Our starting design is a 64-residue minibinder with three helices, set against a DUF86 domain-containing protein from Acidimicrobiia. All structures and binding outcomes here are computed predictions, and none comes from an assay.

Target sequence: MTPAGPDREVVGRRLRALDDALADLEILRDVSVDRLRAEPLTRAAAERLLQVVVDLAIDVNAHLVVTALGRAPATGRESFTLLVDVGAIDQELADRLAPSAGLRNVLVHRYTDIRVELVAAAIGPVLDDFAAYVRAVATHIA

Starting binder sequence: MTIKEKHEEELRKMAKERIALAKTPKEVSKVANEVLAKAKQFEGFTEKEVFEINYYVIAGFYAN

Predicted structure:
């Protein structure tokens, strides 16, 4: 089941915001851990963009899951898993996306030592996985 | 299965087993470094590939 008119527009706006965040994050695709440690503004930008991408996706997931399944996801991880049942993404993509809920949890809890290494490690996978996410969800709501 | 695929499975298994025992951010960082060191012994892994393995394992752990 796909969202009706006003809900489709809300999801569409969030997908566009997600695309914009991915375009900004692309600038940092190959950033090193050492650079993130040395450049506080670059690190802050990377962390914020990663959080924005994941939060926007989880918000979209909640809309799609409630609309199609009549229940809210209990966690960010579950929101990606339930998108398979919705028919918006396949299982392989859901498996790649679900760990990003853990990334978001680390960013919120401010685990200083692991956070920098995880941030650097996440940028490439997030760019690739969420580009696929945007394409799949855009197709689903079209 | 290729030798590289077998080594990748071993890296993921090592990361999962050790991350489950880590209780502090420092211990999580140590696991990530141990995975990198093991990947260097296997050869044939780029630094990017190892970072990606660490991302999926560590982030997956914190996703509950």
């Amino acid at each position: 089941m796909t969202p009706a008119g006003p809900d489709r527009e809300v999801v569409g706006r969030r997908l566009r915001a997600l695309d914009d965040a991915l375009a900004d994050l692309e600038i940092l695709r190959d950033v090193s851990v050492d650079r993130l440690r040395a450049e506080p503004l670059t690190r802050a930008a990377a962390e914020r963009l990663l959080q924005v991408v994941v939060d926007l996706a989880i918000d979209v997931n909640a809309h799609l899951v409630v609309t199609a399944l009549g229940r809210a996801p209990a966690t960010g991880r579950e929101s990606f898993t339930l998108l398979v049942d919705v028919g918006a993404i396949d299982q392989e993509l859901a498996d790649r996306l679900a760990p990003s809920a853990g990334l978001r949890n680390v960013l919120v809890h401010r685990y200083t030592d692991i956070r920098v290494e995880l941030v650097a490690a996440a940028i490439g996978p997030v760019l690739d996985d969420f580009a696929a996410y945007v394409r799949a969800v855009a197709t689903h709501i079209a | 299965m290729t030798i590289k695929e077998k080594h990748e499975e071993e890296l993921r298994k090592m990361a999962k087993e050790r991350i489950a025992l880590a209780k502090t951010p420092k211990e999580v960082s140590k696991v990530a470094n141990e995975v990198l060191a093991k990947a260097k012994q296997f050869e044939g892994f780029t630094e990017k590939e190892v970072f990606e393995i660490n991302y999926y394992v560590i982030a997956g752990f914190y996703a509950n």

The binder meets the target mainly through its third helix. Binder F51 and E52 rest on target A121 and P125 respectively, while Y55, I58 and A59 cover a nonpolar patch that includes target P99, L103 and L118. Binder Y56 lies against target R96, P99 and P125 and hydrogen-bonds to D129. Near the end of the helix, Y62 covers target G102, V106 and Y111, and A63 meets R77 and A101. From the second helix, P25 and V28 touch target Y111 and I114. Each variant is compared with the working design, the best one so far.

We begin with F to L at position 51 and Y to D at position 56. With these installed, the binder is predicted to be inferior, and it has no reliable pose. The edits remove the rings that lay on target A121 and around P99 and P125. Aspartate may be a poor neighbor for those prolines, but we cannot divide the blame between the edits.

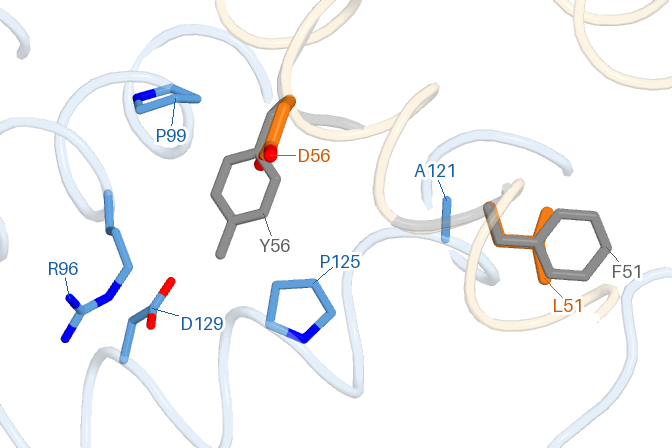
Y56D and F51L near target R96, P99, A121, P125 and D129, with old side chains gray, new ones orange and target residues blue. Here and below, any dashes link polar atoms that lie close in one sampled model; the text counts only contacts that most of the models share.

E to P at position 43 makes predicted binding essentially no different. Neither residue keeps steady contact with the target, and the loop here apparently accepts proline's restricted backbone. The edit is not kept.

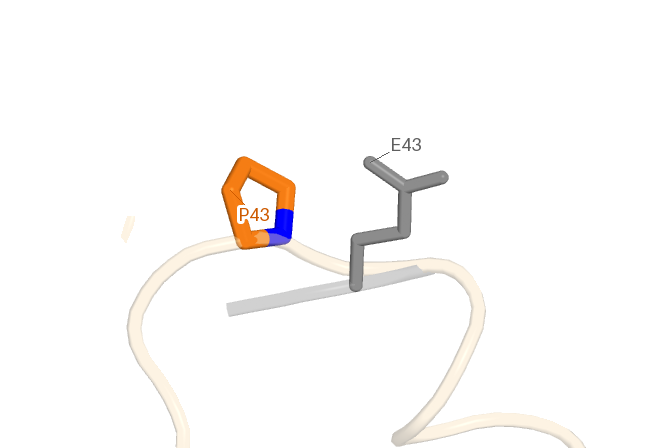
E43P, with no target residue close enough to draw.

Next come E to K at position 8 and E to K at position 52. This variant is expected to associate with the target more readily than the working design, and it takes over that role. Position 8, in the first helix, has no steady target contact before or after, and binder K52 rests on target P125 just as glutamate did. The binder becomes more positive, but the contacts do not explain the gain.

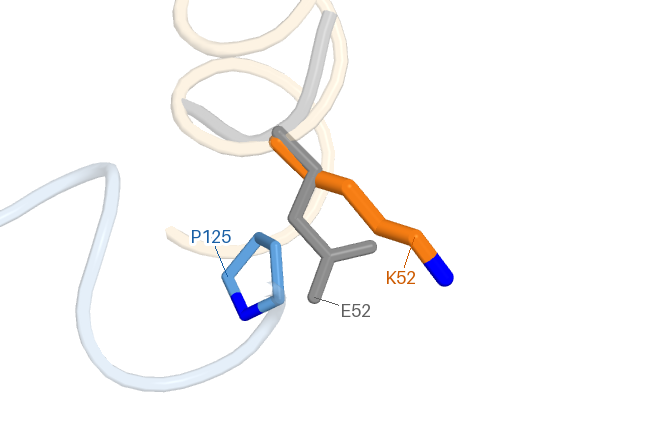
E52K beside target P125.

Applying Y to I at position 62 and A to Q at position 63 yields a much looser binder in the model, with no dependable placement. Binder Y62 covered target G102, V106, Y111 and I114, a broad surface that branched isoleucine may be unable to span. Glutamine also needs more room than alanine against target R77 and A101. Either change could be responsible.

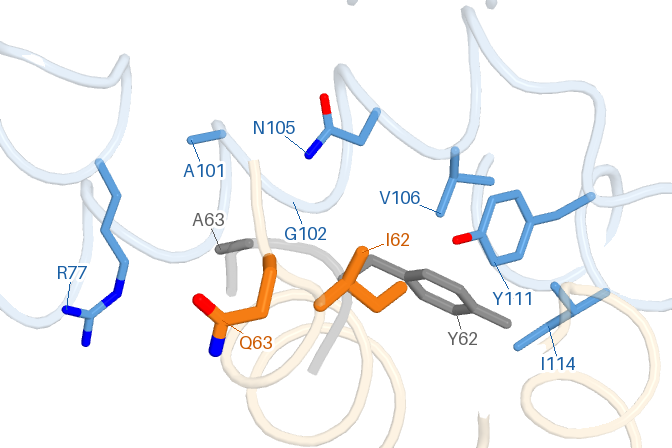
Y62I and A63Q among target R77, A101, G102, N105, V106, Y111 and I114.

Set K to Y at position 26 and A to L at position 63 against the working design, and the working design has a large predicted advantage. The variant finds no convincing pose. Binder K26 only grazed target D113, whereas A63 sat against R77 and A101. Crowding by leucine is plausible, though the other edit prevents a firm conclusion.

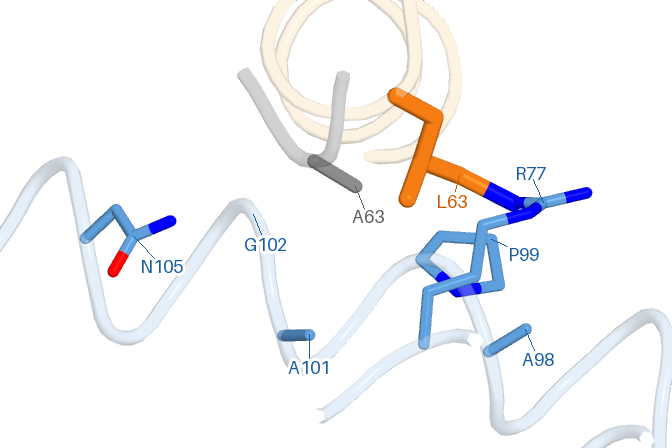
A63L near target R77, A98, P99, A101, G102 and N105.

The computed effect of K to W at position 52 with I to W at position 58 is severely detrimental, leaving the binding mode uncertain. The old side chains rested on target P125 and L118 respectively. Tryptophan suits nonpolar surfaces only when there is space for its rigid rings, and one or both sites may lack it.

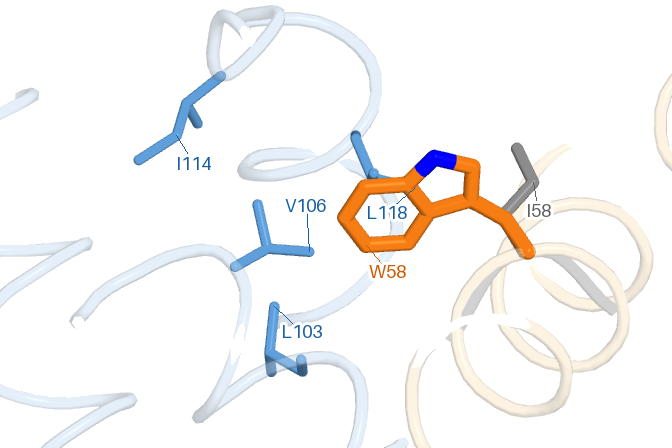
I58W near target L103, V106, I114 and L118.

With Y to K at position 56 installed alone, the binder is predicted to be far inferior and loses its well-defined pose. Tyrosine lay against target R96, P99 and P125 and hydrogen-bonded to D129. Lysine could in principle pair with D129, but it would also bring charge near R96 and the nonpolar prolines. Together with the aspartate variant, this suggests a site unfriendly to charge.

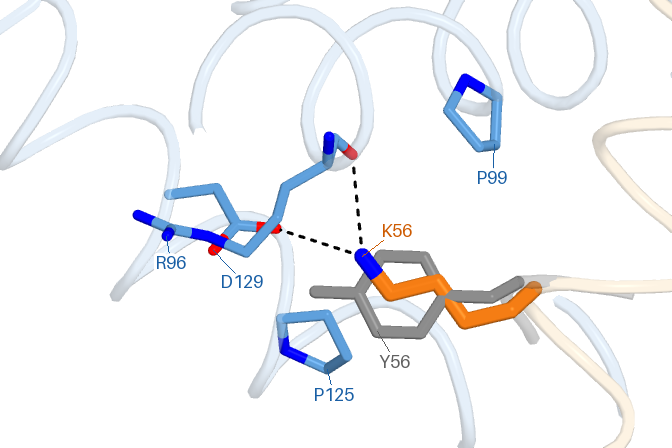
Y56K near target R96, P99, P125 and D129.

K to I at position 6 leaves modelled binding about the same. Neither side chain at this first-helix position makes a lasting target contact, so the added nonpolar surface has nothing on the target to cover. We retain lysine.

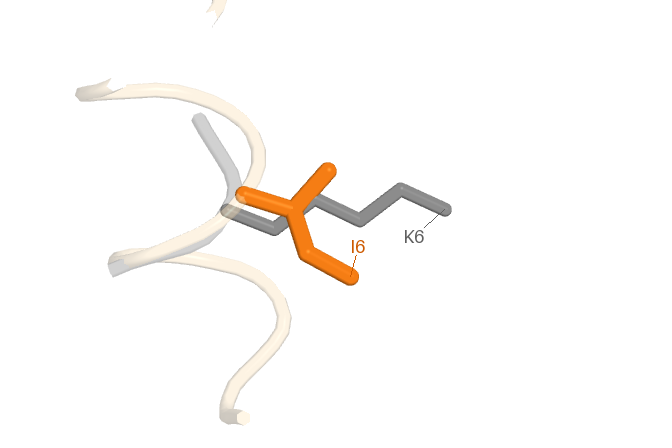
K6I, with no target residue within drawing range.

Now take K to E at position 26 and Y to T at position 62. The target is predicted to associate far less readily with this variant, which has no trustworthy pose. Glutamate puts a negative charge where lysine brushed target D113, and threonine is much smaller than the ring that covered G102, V106, Y111 and I114. Both are plausible liabilities.

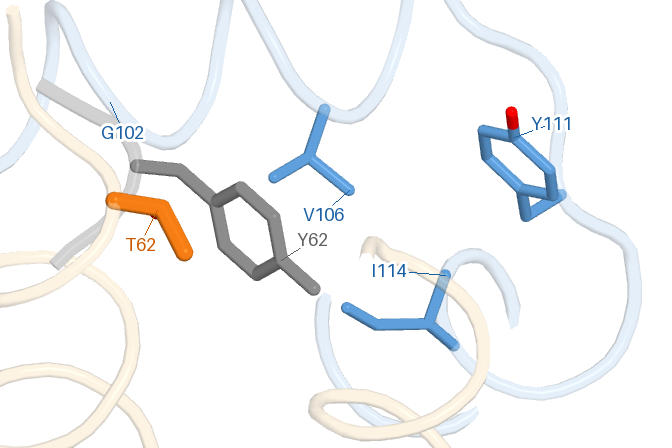
Y62T near target G102, V106, Y111 and I114.

Applying S to D at position 29 and K to E at position 52 yields a much tighter predicted binder, our new working design. Position 52 regains its original glutamate and still touches target P125. Binder S29 skimmed target D113 and I114, while D29 has no steady partner. Elsewhere, binder V28 leaves target I114, and binder R12 forms a salt bridge with target E92 while lying against the like-charged R96. The gain may reflect a small shift in seating, but neither edit can take sole credit.

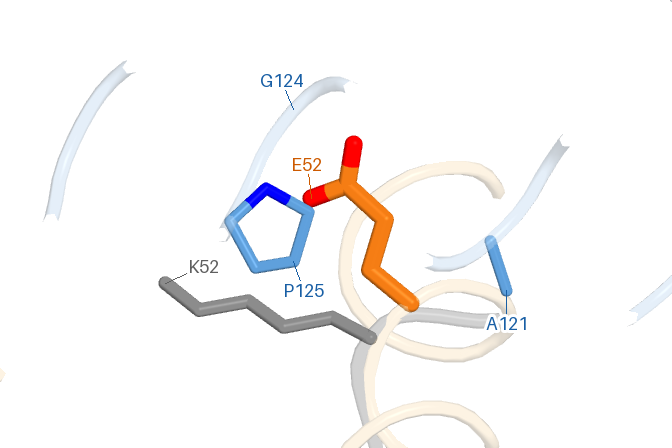
K52E near target A121, G124 and P125.

Between Y to N at position 62 and the working design, the prediction favors the working design by a wide margin. Asparagine keeps the backbone hydrogen bond to target N105 and still touches G102 and V106, but loses Y111. This single edit shows that keeping the backbone bond is not enough. We can infer that the broad ring matters, which also fits the isoleucine and threonine variants.

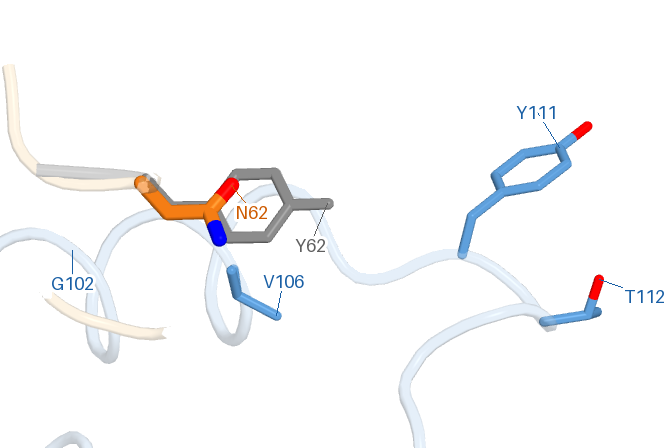
Y62N near target G102, V106, Y111 and T112.

The effect of K to R at position 48 with E to D at position 52 is predicted to be strongly unfavorable. Binder K48 had a salt bridge to target D30, whereas arginine merely brushes R29 and A120. Binder D52 still touches target P125, but binder R12 loses target E92 and R96. Edits that preserve charge still alter reach and shape, and here that may disturb the seating.

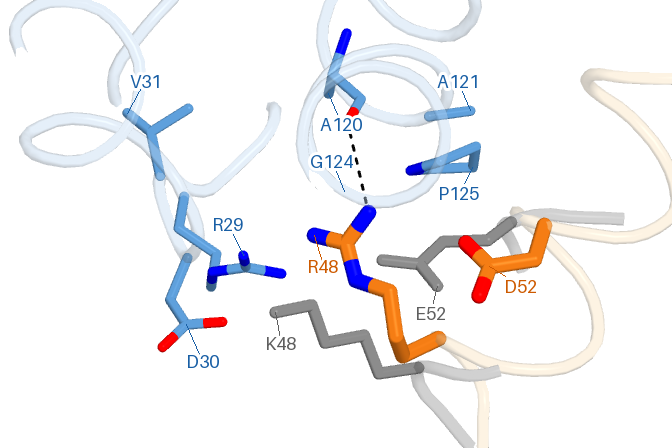
K48R and E52D near target R29, D30, V31, A120, A121, G124 and P125.

With R to L at position 12 and A to Q at position 59 installed, the binder is expected to be far inferior, and its placement is unresolved. Leucine cannot reproduce the salt bridge to target E92. Glutamine brings a longer, polar side chain to where alanine fitted against target P99 and L103. Their separate costs are unknown.

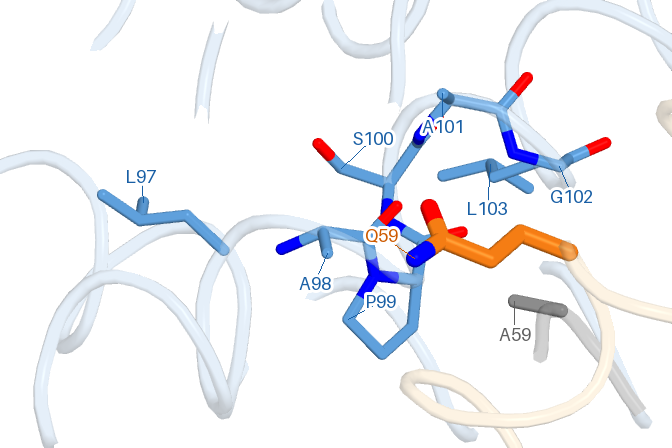
A59Q near target L97 through L103, with the variant laid onto the earlier design's pose.

K to F at position 48 with G to F at position 60 makes computed binding much weaker, and no credible pose emerges. The first edit gives up the charge that paired with target D30. The second puts a large ring where glycine just reached target P99, and may obstruct the helix's approach.

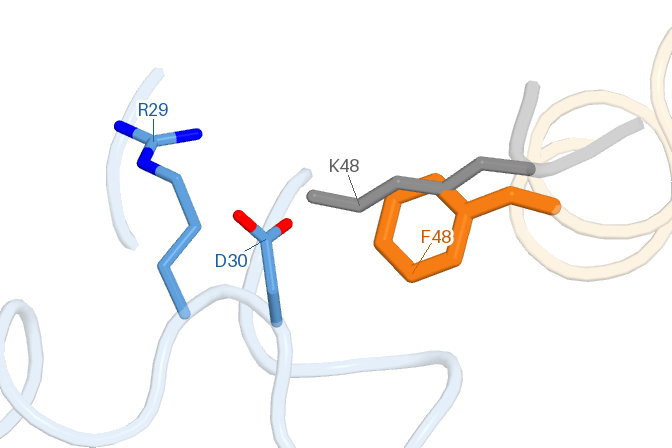
K48F beside target R29 and D30.

Consider K to W at position 48 and A to P at position 59. This variant is predicted to associate less readily, and in a different pose. Binder W48 lies on target P99, L103, A121, A122 and P125, far from lysine's former partner D30. Binder P59 has no steady contact, where alanine met target P99 and L103. Proline may distort the helix as tryptophan takes over the nonpolar patch, so an extensive new contact need not improve the whole design.

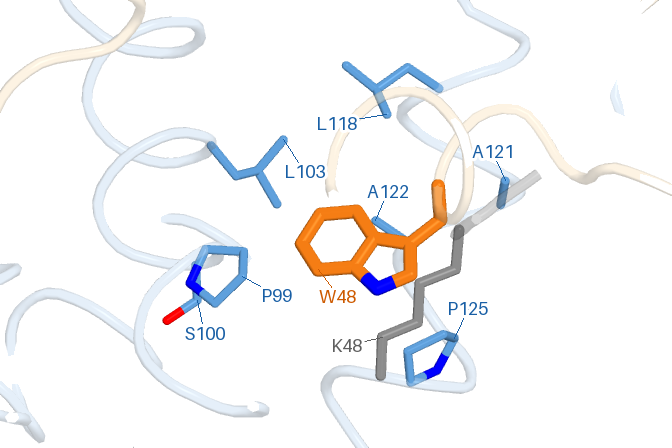
K48W among target P99, S100, L103, L118, A121, A122 and P125, with the old binder laid onto the new pose.

Applying F to V at position 51 and A to W at position 59 yields a far looser modelled binder. Binder F51 reached target V33, E117, A120 and A121, but valine keeps only A121. Binder W59 extends beyond target P99 and L103 to G102, V106 and L118, while salt bridges from binder R12 and K16 to target E92 and D95 disappear. Tryptophan may wedge the partners apart, though the lost phenylalanine could matter as much.

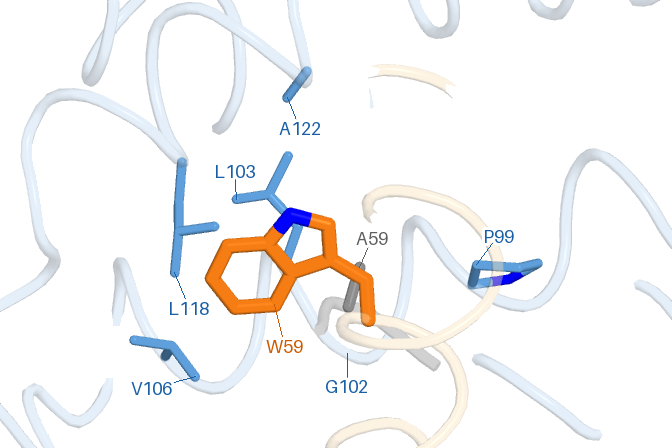
A59W among target P99, G102, L103, V106, L118 and A122.

Compare Y to G at position 56 with the working design, and the predicted advantage goes to the variant, which we carry forward. Glycine gives up tyrosine's packing and its hydrogen bond to target D129, only grazing P99. Binder R12 leaves target E92 and R96, while binder E47 gains a salt bridge to target R37, albeit near the acidic D34 and E117. Removing the ring may let the helix settle differently, without the charge that aspartate or lysine brought, although those were tried in earlier backgrounds.

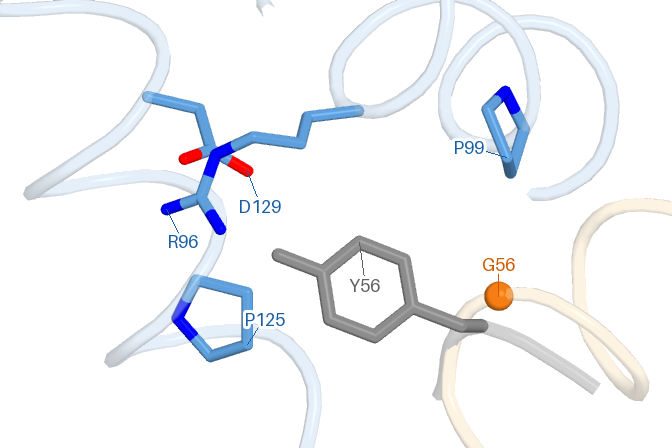
Y56G near target R96, P99, P125 and D129.

The predicted effect of F to S at position 51 with G to K at position 60 is heavily detrimental, with no clear pose. Small, polar serine cannot replace a ring lying against target R115, E117 and L118. Binder G60 hydrogen-bonded through its backbone to target R77, and lysine could crowd or repel that arginine. The two effects cannot be separated.

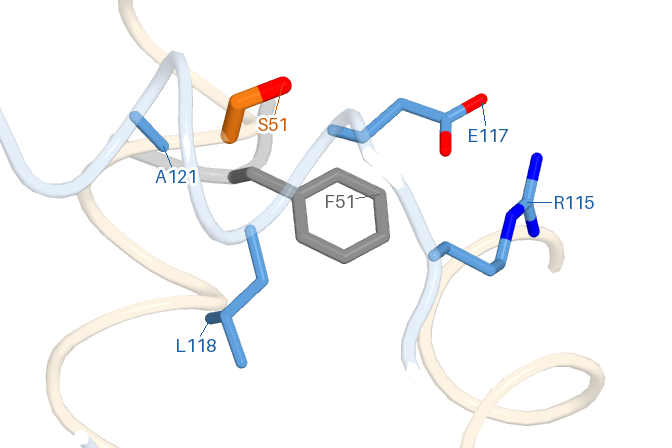
F51S near target R115, E117, L118 and A121.

The best design overall carries E to K at position 8, S to D at position 29 and Y to G at position 56. It is predicted to bind far better than the start, with a confidently modelled interface.

Final binder sequence: MTIKEKHKEELRKMAKERIALAKTPKEVDKVANEVLAKAKQFEGFTEKEVFEINYGVIAGFYAN

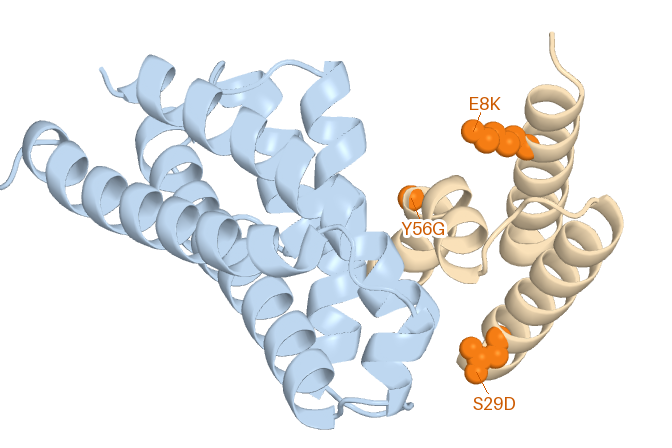
The whole final complex, with the target pale blue, the binder pale orange and side chains that differ from the start as orange spheres.

For this target, the predictions favor a helix that alternates broad nonpolar side chains with small ones. Binder Y62 has the clearest support, covering target G102 and V106 while its backbone bonds to N105. Binder F51 and I58 meet target L118, as does Y55, which also spans L103, A122 and P125 and hydrogen-bonds to S100, though it was never varied. Glycine is favored at binder position 56. Small residues also appear to suit 59, 60 and 63, facing target P99, R77 and A101, but that evidence comes from paired edits.

Around this core, the final model places polar partners: binder D29 and N33 with target R115, binder E47 with target R37, and binder K48 with the backbone of target R29 and V31. The predictions argue against shrinking the ring at 62 or putting charge at 56 and, less firmly, against shrinking F51, replacing K48, adding bulk at 58, 59, 60 or 63, or placing proline within the binding helix.